The target is the manganese transport regulator from Bacillaceae.

Target sequence: MERGAYSVVSPSEERYLEEIYYQVLENGYARISHIAKSLNVGVPSASRMAGRLSSQGYLDYEPYGIINLTKKGFAIGRELERNHKVLENFFRLVKLEEALIQQEVKNIEHHISSEAVGKIKAYLEMHTKMKS

Starting nanobody, numbered sequentially along its chain: EVQLVESGGGVVQPGGSLRLSCAASGFIFKNFDMYWYRQAAGIERELIATIKSGGGTKYVDSVKGRFTISRDNSENTMYLQMNSLRAEDTGLYYCARGRPFRSRLLYWGQGTLVTVSS

Predicted starting complex, target first:
């Protein structure tokens, strides 16, 4: 079932996919125990969510509790990474203290539409000194 | 554990060149955007160059055309070629990696000192 202009997965599901994405980028895989620790949730909760994401086609379970992403999961992870960076840079542009930026991005990144992030990105491109 | 080790700093005359290296370990290097920052005495660290995991580069205006960032994914190493050095380029140069999502901090090296003086 589609949910309009917002993500087709819930904010909670996005949080898990984003964490798994970064663990896969860093280490080549993710583990249930590491996901649970990183998100500060219980292992049973992490296991249930991973099962739900797997049944939706975002993850592959491998032997010994190892998790990887499908193409579908990678696509969402990549988009979440882009959105996270846009929001960070917006808070830097408006001079929010570095210590608070991650907290504020974490608070909003799974509750903001891709369209809104796109508008923020366009604004950043007009107002930054960093050029390719 | 993520480690970044800068090297290649030294003393050079104005107009000279230096090549800085950043040796990386503890992560799949090719998957991460990498950055060079510099810090002059009494000033906050300044981002000066970025190289994306896909190879795209960005520079601040003050170094554009003089500095070139590059990476060698097979050696897990990022470089900064600094040409036409000026006194204002003097400072401590740091490499940085984009963070795992939950970490609030960029991972930083120890820095390597560049001094441009006659």
């Amino acid at each position: 079932m589609e949910r309009g202009a917002y993500s087709v997965v819930s904010p909670s599901e996005e949080r898990y996919l984003e964490e798994i994405y970064y663990q896969v980028l860093e280490n080549g895989y993710a583990r249930i125990s590491h996901i649970a620790k990183s998100l500060n949730v219980g292992v049973p909760s992490a296991s249930r969510m991973a099962g739900r994401l797997s049944s939706q086609g975002y993850l592959d379970y491998e032997p010994y509790g190892i998790i990887n992403l499908t193409k579908k999961g990678f696509a969402i992870g990549r988009e979440l990474e882009r959105n996270h960076k846009v929001l960070e840079n917006f808070f830097r542009l408006v001079k929010l203290e570095e210590a608070l930026i991650q907290q504020e991005v974490k608070n909003i990144e799974h509750h903001i539409s891709s369209e809104a992030v796109g508008k923020i990105k366009a604004y950043l491109e007009m107002h930054t000194k960093m050029k390719s | 554990e993520v480690q970044l080790v800068e090297s290649g700093g030294g003393v050079v005359q104005p107009g000279g060149s230096l090549r800085l290296s950043c040796a990386a370990s503890g992560f799949i290097f090719k998957n991460f955007d990498m950055y060079w920052y510099r810090q002059a005495a009494g000033i906050e660290r300044e981002l000066i160059a970025t190289i994306k995991s896909g190879g795209g580069t960005k520079y601040v205006d003050s170094v554009k055309g003089r500095f070139t960032i590059s990476r060698d994914n097979s050696e897990n190493t990022m470089y900064l070629q600094m040409n036409s050095l000026r006194a204002e380029d003097t400072g401590l140069y740091y490499c940085a990696r984009g963070r795992p999502f939950r970490s609030r901090l960029l991972y930083w090296g120890q820095g390597t000192l560049v001094t441009v003086s006659s």

All structures and effects on binding described here are computed predictions, not laboratory measurements.

## Mutant 1

In the binder's CDR3 loop, R97 forms a salt bridge with target E26, and P100 grazes target Y22. Is predicted binding enhanced by R to S at position 97 with P to L at position 100?

Result: No, diminished, so the starting design remains the incumbent, the best so far. The mutant cannot be placed reliably on the target. Losing either the charge pair or proline's rigidity could be responsible.

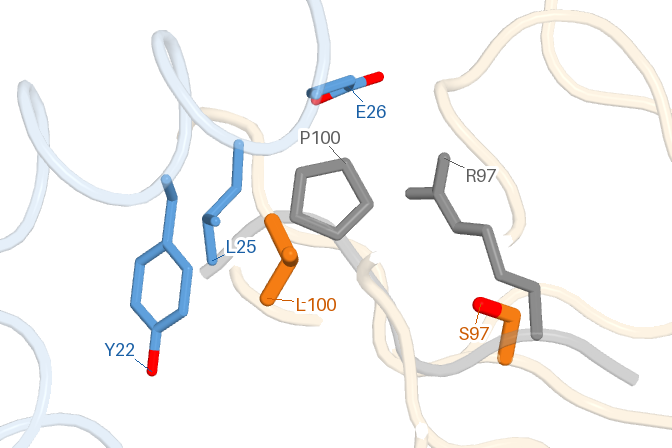
R to S at position 97 and P to L at position 100, with old side chains gray, new ones orange, and target Y22, L25 and E26 blue. Each close-up shows one of several predicted models, with close polar atoms joined by dashes; the text goes by what most predictions agree on, which may be fewer bonds.

## Mutant 2

F101 in CDR3 rests against target E18, Y22 and H84. Which direction does predicted binding move with F to T at position 101?

Result: Nowhere; it stays about flat, and F101 is kept. T101 touches target E19. Binder R102 moves its salt bridge from target E19 to E18 and meets target R15, while binder R99 reaches target H84. These adjustments may offset the missing ring.

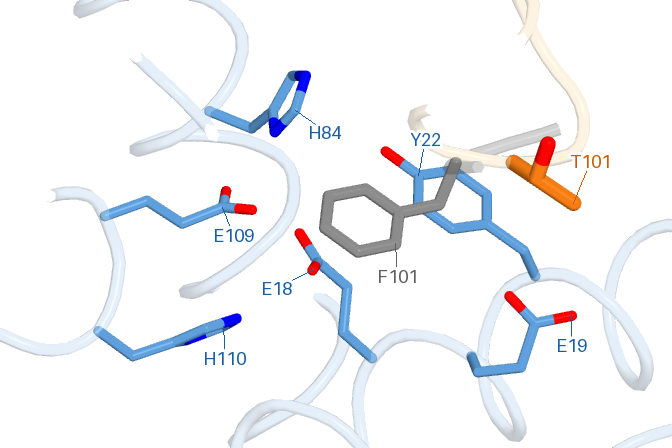
F to T at position 101, with target E18, E19, Y22 and H84.

## Mutant 3

F32 in CDR1 lies against target L25 and E26, and binder R102 pairs with target E19. With F to N at position 32 and R to T at position 102, would the modelled complex be more or less stable?

Result: Less stable, and the incumbent stays. No dependable arrangement emerges to show whether the lost ring or the lost charge matters more.

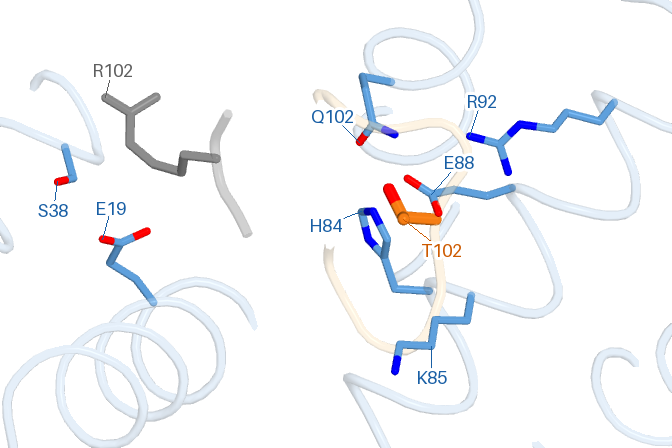
R to T at position 102, overlaid on the earlier pose, with target E19, E88 and Q102.

## Mutant 4

I28 in CDR1 touches target E26 and N27, sharing a backbone hydrogen bond with E26. Binder R97 also pairs with that glutamate, and F101 meets target E18, Y22 and H84. Do I to Y at position 28, R to K at position 97 and F to R at position 101 enhance predicted binding?

Result: No, they diminish it and are dropped. Lysine preserves the charge at 97, but the binder's placement is uncertain and no single swap can be blamed.

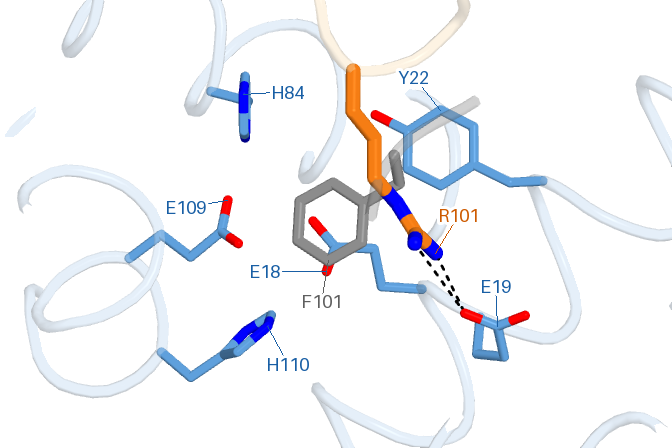
F to R at position 101, with target E18, E19, Y22 and H84.

## Mutant 5

Binder F32 contacts target L25 and E26, and R102 bridges to target E19. Which way does computed binding move with F to H at position 32 and R to D at position 102?

Result: Upward, and this mutant becomes the incumbent. H32 still touches target L25. D102 hydrogen-bonds to target Q102, despite lying near the like charge of target E88. Binder P100 now meets target L25, and F101 and S103 gain backbone hydrogen bonds with target H84 and E88 respectively, while binder I28 releases target E26. A better-seated CDR3 may explain the gain, though neither swap is tested alone.

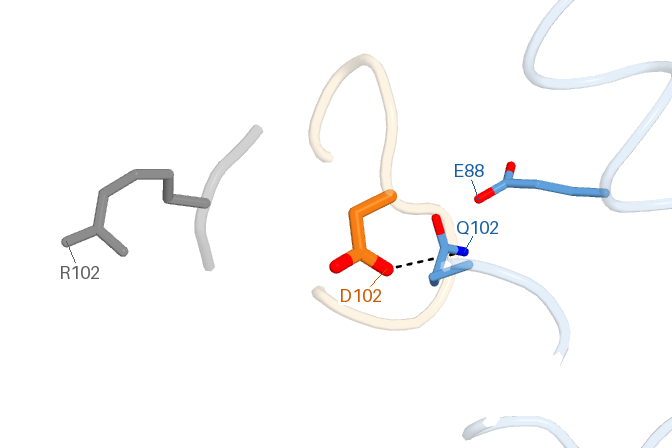
R to D at position 102, with the old binder overlaid on the new pose beside target E88 and Q102.

## Mutant 6

R104 in CDR3 lies against target E98 and Q102. With R to D at position 104, would the predicted complex be more or less stable?

Result: Much less stable, so R104 stays. No trustworthy pose is found, but a short acidic side chain would plausibly be repelled by target E98.

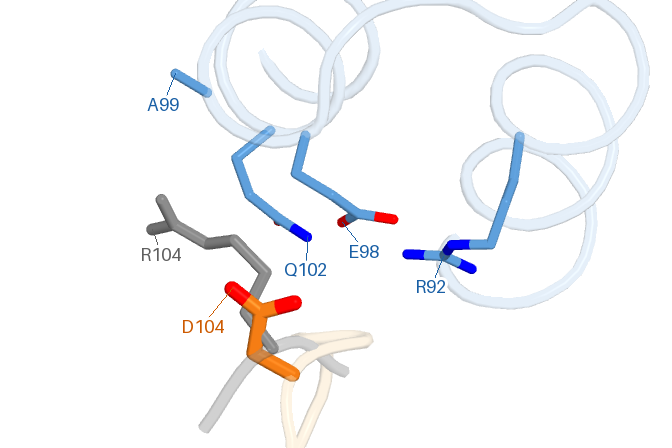
R to D at position 104, overlaid on the earlier pose, with target R92, E98 and Q102.

## Mutant 7

D33 in CDR1 brushes target K85, and T57 in CDR2 has no lasting contact. Binder F101 now nestles among target E18, Y21, Y22, L80, E81 and H84. Is predicted binding enhanced by D to F at position 33, T to I at position 57 and F to M at position 101?

Result: No, greatly diminished, and the incumbent holds. The geometry is unresolved. Flexible methionine may fit the pocket less well than a flat ring, but the other swaps could contribute.

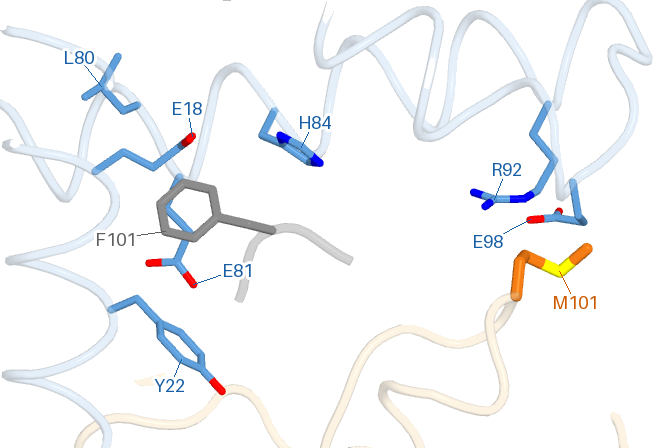
F to M at position 101, overlaid on the earlier pose, with target Y22, L80, E81 and H84.

## Mutant 8

N31 in CDR1 touches target L25 and hydrogen-bonds to its backbone. In CDR2, S53 grazes target R78, and G54 has no regular partner. Where does predicted binding go with N to Y at position 31, S to T at position 53 and G to D at position 54?

Result: Upward, and all three carry forward. Y31 covers target V24, L25 and F74, and T53 hydrogen-bonds to target R78. D54 remains unengaged, and binder I28 leaves target N27. Burying a hydrophobic patch under a ring is a likely benefit, though the new hydrogen bond may also help.

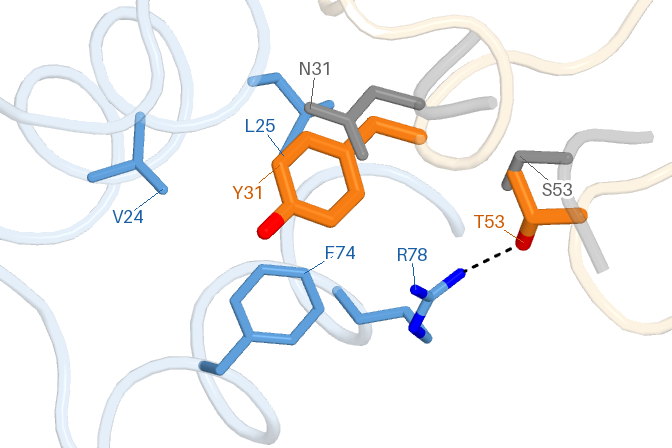
N to Y at position 31 and S to T at position 53, with target V24, L25, F74 and R78.

## Mutant 9

S103 in CDR3 hydrogen-bonds to target E88 and R92, with a backbone bond to E88 as well. Would S to A at position 103 make the modelled complex more or less stable?

Result: Less stable, so serine stays. Alanine keeps the backbone bond and touches target K85 and E88, but lacks the hydroxyl, which probably explains the decline. Elsewhere, binder Y35 and R99 lose hydrogen bonds to target K85 and Y22, and binder R104 approaches the like-charged target R92.

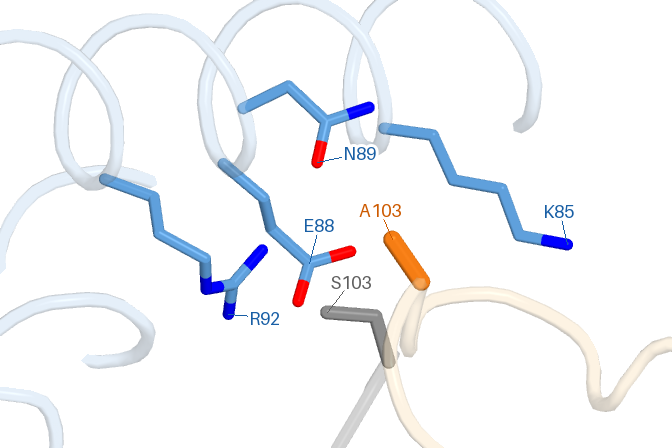
S to A at position 103, with target K85, E88 and R92.

## Mutant 10

Y35 in CDR1 hydrogen-bonds to target K85, and binder R97 pairs with target E26. Is computed binding enhanced by Y to E at position 35 with R to S at position 97?

Result: No, sharply diminished, and both are discarded. The binder has no convincing placement. Glutamate could in principle pair with target K85, but any such benefit may be outweighed by losing the salt bridge or tyrosine's reach.

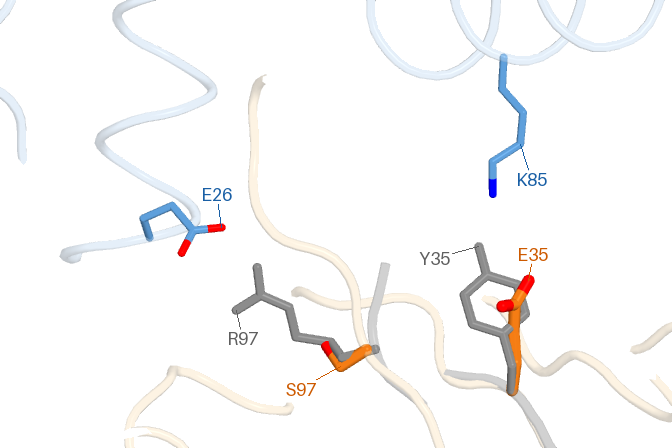
Y to E at position 35 and R to S at position 97, overlaid on the earlier pose, with target E26 and K85.

## Mutant 11

Binder Y31 covers target V24, L25 and F74, and R104 touches target E98. Which direction does predicted binding move with Y to F at position 31 and R to H at position 104?

Result: It stays essentially flat, and the incumbent remains. F31 retains target L25 and F74 and gains a backbone hydrogen bond with target R78. H104 touches and hydrogen-bonds to target E98. This suggests that the ring matters more than the hydroxyl at 31, and that 104 need not be arginine.

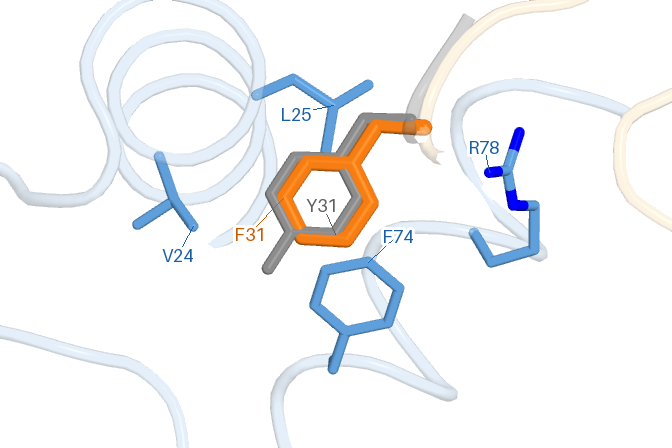
Y to F at position 31, with target V24, L25, F74 and R78.

## Mutant 12

Binder P100 sits against target Y22, L25 and E81, beside F101 in its pocket. With P to L at position 100 and F to H at position 101, would the predicted complex be more or less stable?

Result: Far less stable, and neither is kept. With no reliable structure, a looser loop and a more polar ring are both possible causes.

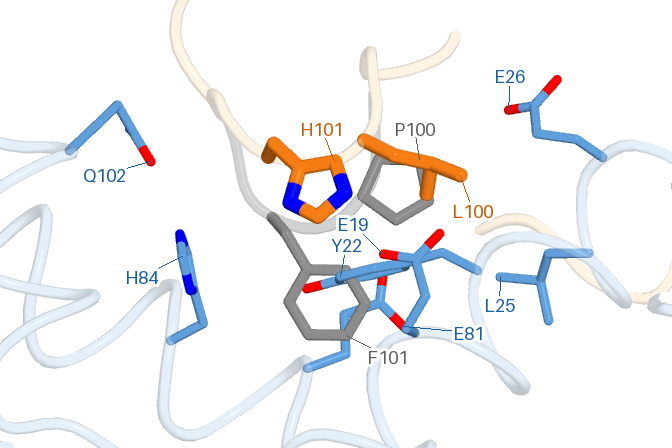
P to L at position 100 and F to H at position 101, with target Y22, L25, E81 and H84.

## Mutant 13

In CDR2, T53 hydrogen-bonds to target R78, and Y59 shares a backbone bond with target K131. Binder F101 occupies its pocket. Do T to D at position 53, Y to E at position 59 and F to R at position 101 enhance predicted binding?

Result: No, they greatly diminish it, and the incumbent stands. The pose is uncertain. Burying arginine in a partly hydrophobic pocket may be costly, but the new acids cannot be ruled out.

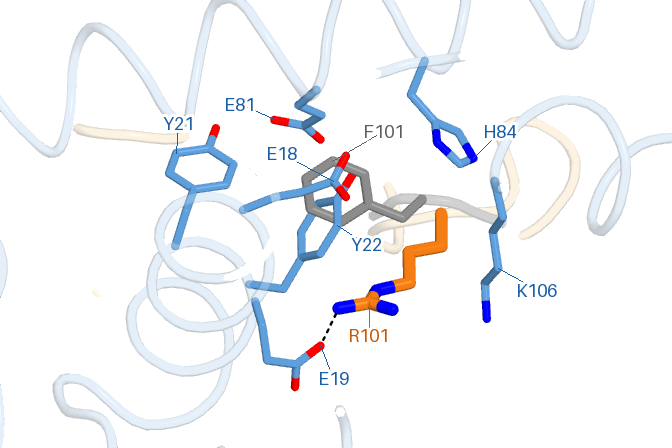
F to R at position 101, with target E18, Y21, Y22, E81 and H84.

## Mutant 14

G98 in CDR3 makes no persistent contact with the target. Which way does modelled binding move with G to E at position 98?

Result: Upward, giving a new incumbent. Binder E98 forms a salt bridge with target K85. The gain belongs to this lone swap, and probably comes from adding a complementary charge without disturbing existing contacts.

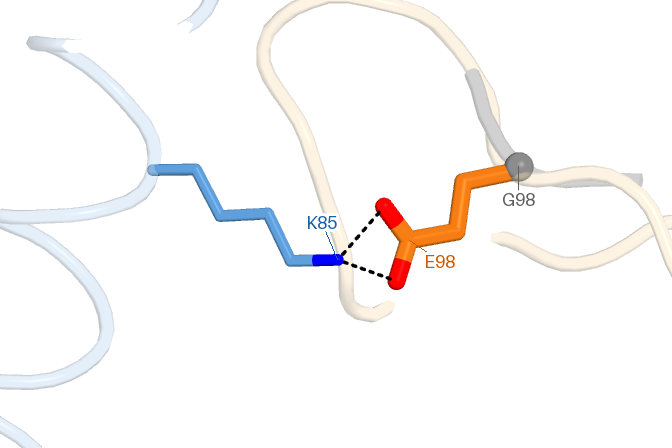
G to E at position 98, with target K85.

## Mutant 15

Next to the pocketed binder F101, D102 hydrogen-bonds to target Q102, and S103 to target E88 and R92. Would F to Y at position 101, D to Y at position 102 and S to R at position 103 leave the computed complex more or less stable?

Result: Much less stable, and all are dropped. No clear docking arrangement appears. Each new side chain is larger, so crowding is plausible, as is the loss of hydrogen bonds.

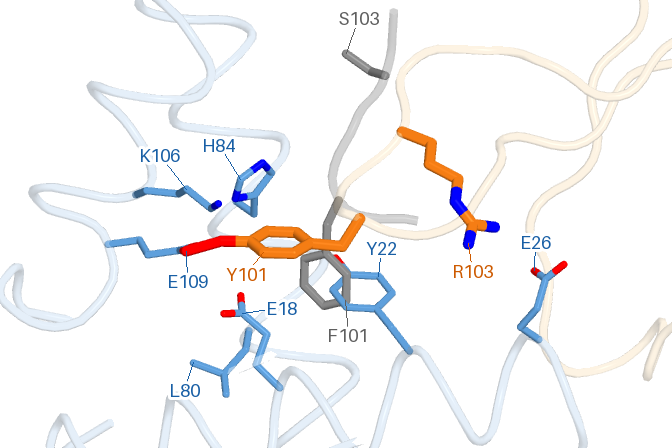
F to Y at position 101 and S to R at position 103, with target E18, Y22, L80 and H84.

## Mutant 16

Binder T57 has no consistent partner, while R97 bridges to target E26. Is predicted binding enhanced by T to L at position 57 with R to N at position 97?

Result: No, heavily diminished, and the incumbent is unchanged. The mutant cannot be positioned with confidence. Neutral asparagine cannot keep the salt bridge, making it the likelier culprit, although it is not tested alone.

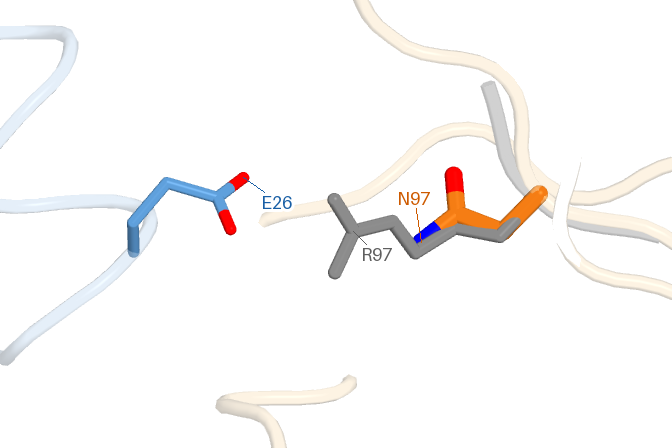
R to N at position 97, overlaid on the earlier pose, with target E26.

## Mutant 17

Binder E98 pairs with target K85, and D102 hydrogen-bonds to target Q102 near target E88. Where does predicted binding go with E to N at position 98 and D to R at position 102?

Result: Steeply downward, so neither carries forward. N98 only skims target K85, and R102 lies against target Y22, which binder R99 no longer rests on. New salt bridges, from binder D33 to target K85 and binder R104 to target E98, apparently cannot make up for the losses.

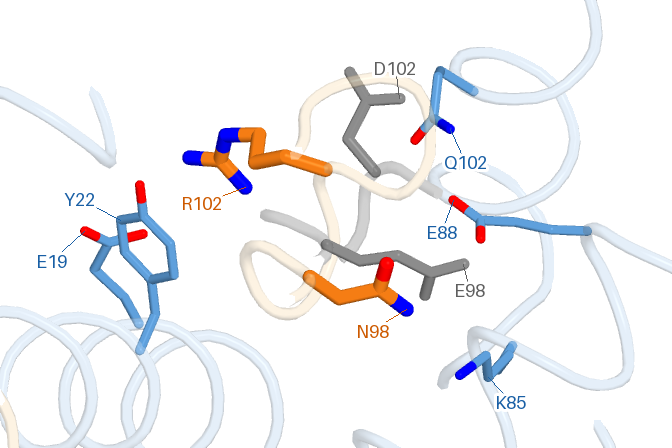
E to N at position 98 and D to R at position 102, with target Y22, K85, E88 and Q102.

## Mutant 18

Binder Y31 touches target L25 and F74, while binder E98 and D102 engage target K85 and Q102. With Y to F at position 31, E to V at position 98 and D to R at position 102, would the modelled complex be more or less stable?

Result: Far less stable, and the incumbent stays. F31 keeps the same partners, but V98 loses target K85, R102 hardly reaches target Q102, and binder R99 again stops resting on target Y22. Since F31 is tolerated in mutant 11, losing the acids is the likelier cause.

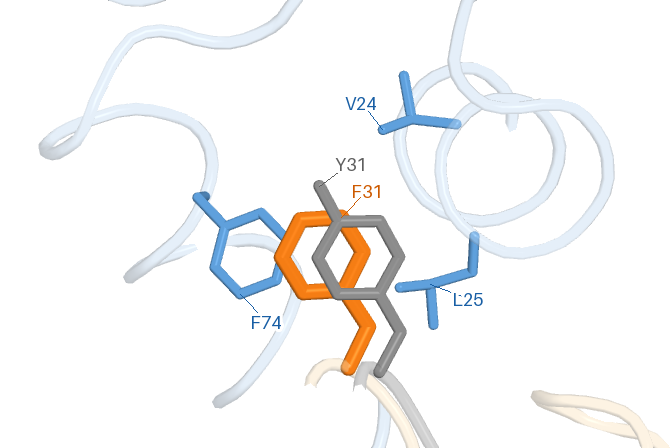
Y to F at position 31, with target V24, L25 and F74.

## The overall best design

The best design is mutant 14: EVQLVESGGGVVQPGGSLRLSCAASGFIFKYHDMYWYRQAAGIERELIATIKTDGGTKYVDSVKGRFTISRDNSENTMYLQMNSLRAEDTGLYYCARERPFDSRLLYWGQGTLVTVSS

It carries Y31, H32, T53, D54, E98 and D102. Its predicted binding is far better than the starting nanobody's, with moderate confidence in the interface.

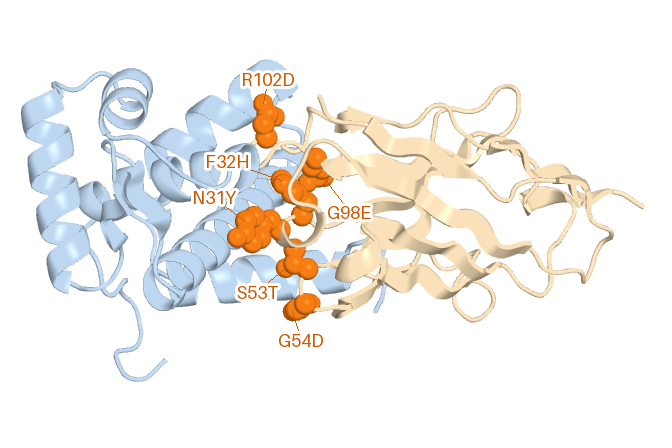
The final complex, with the target pale blue, the binder pale orange and side chains that differ from the start as orange spheres.

## What this target wants

The predictions favor an interface carried by CDR3. Single swaps support glutamate at binder position 98 for target K85, and serine's hydroxyl at 103 for target E88 and R92. Combined swaps suggest arginine at 97 for target E26, proline at 100 against target Y22 and L25, and aspartate at 102 for target Q102. Phenylalanine at 101, though replaceable in the starting design, appears preferred once it sits among target Y21, Y22, L80 and H84. Binder R99 engages target Y22 but is never varied.

In CDR1, the predictions favor an aromatic ring at 31 over target L25 and F74, with H32 hydrogen-bonding to the backbone of target L25, and Y35 to target K85.

They disfavor aspartate at 104, alanine at 103 and, less certainly, replacing R97 or enlarging positions 101 to 103. Charge matching alone is an unsafe guide: designs with aspartate at 102 are predicted to bind better than their arginine-bearing relatives, despite the nearby target E88.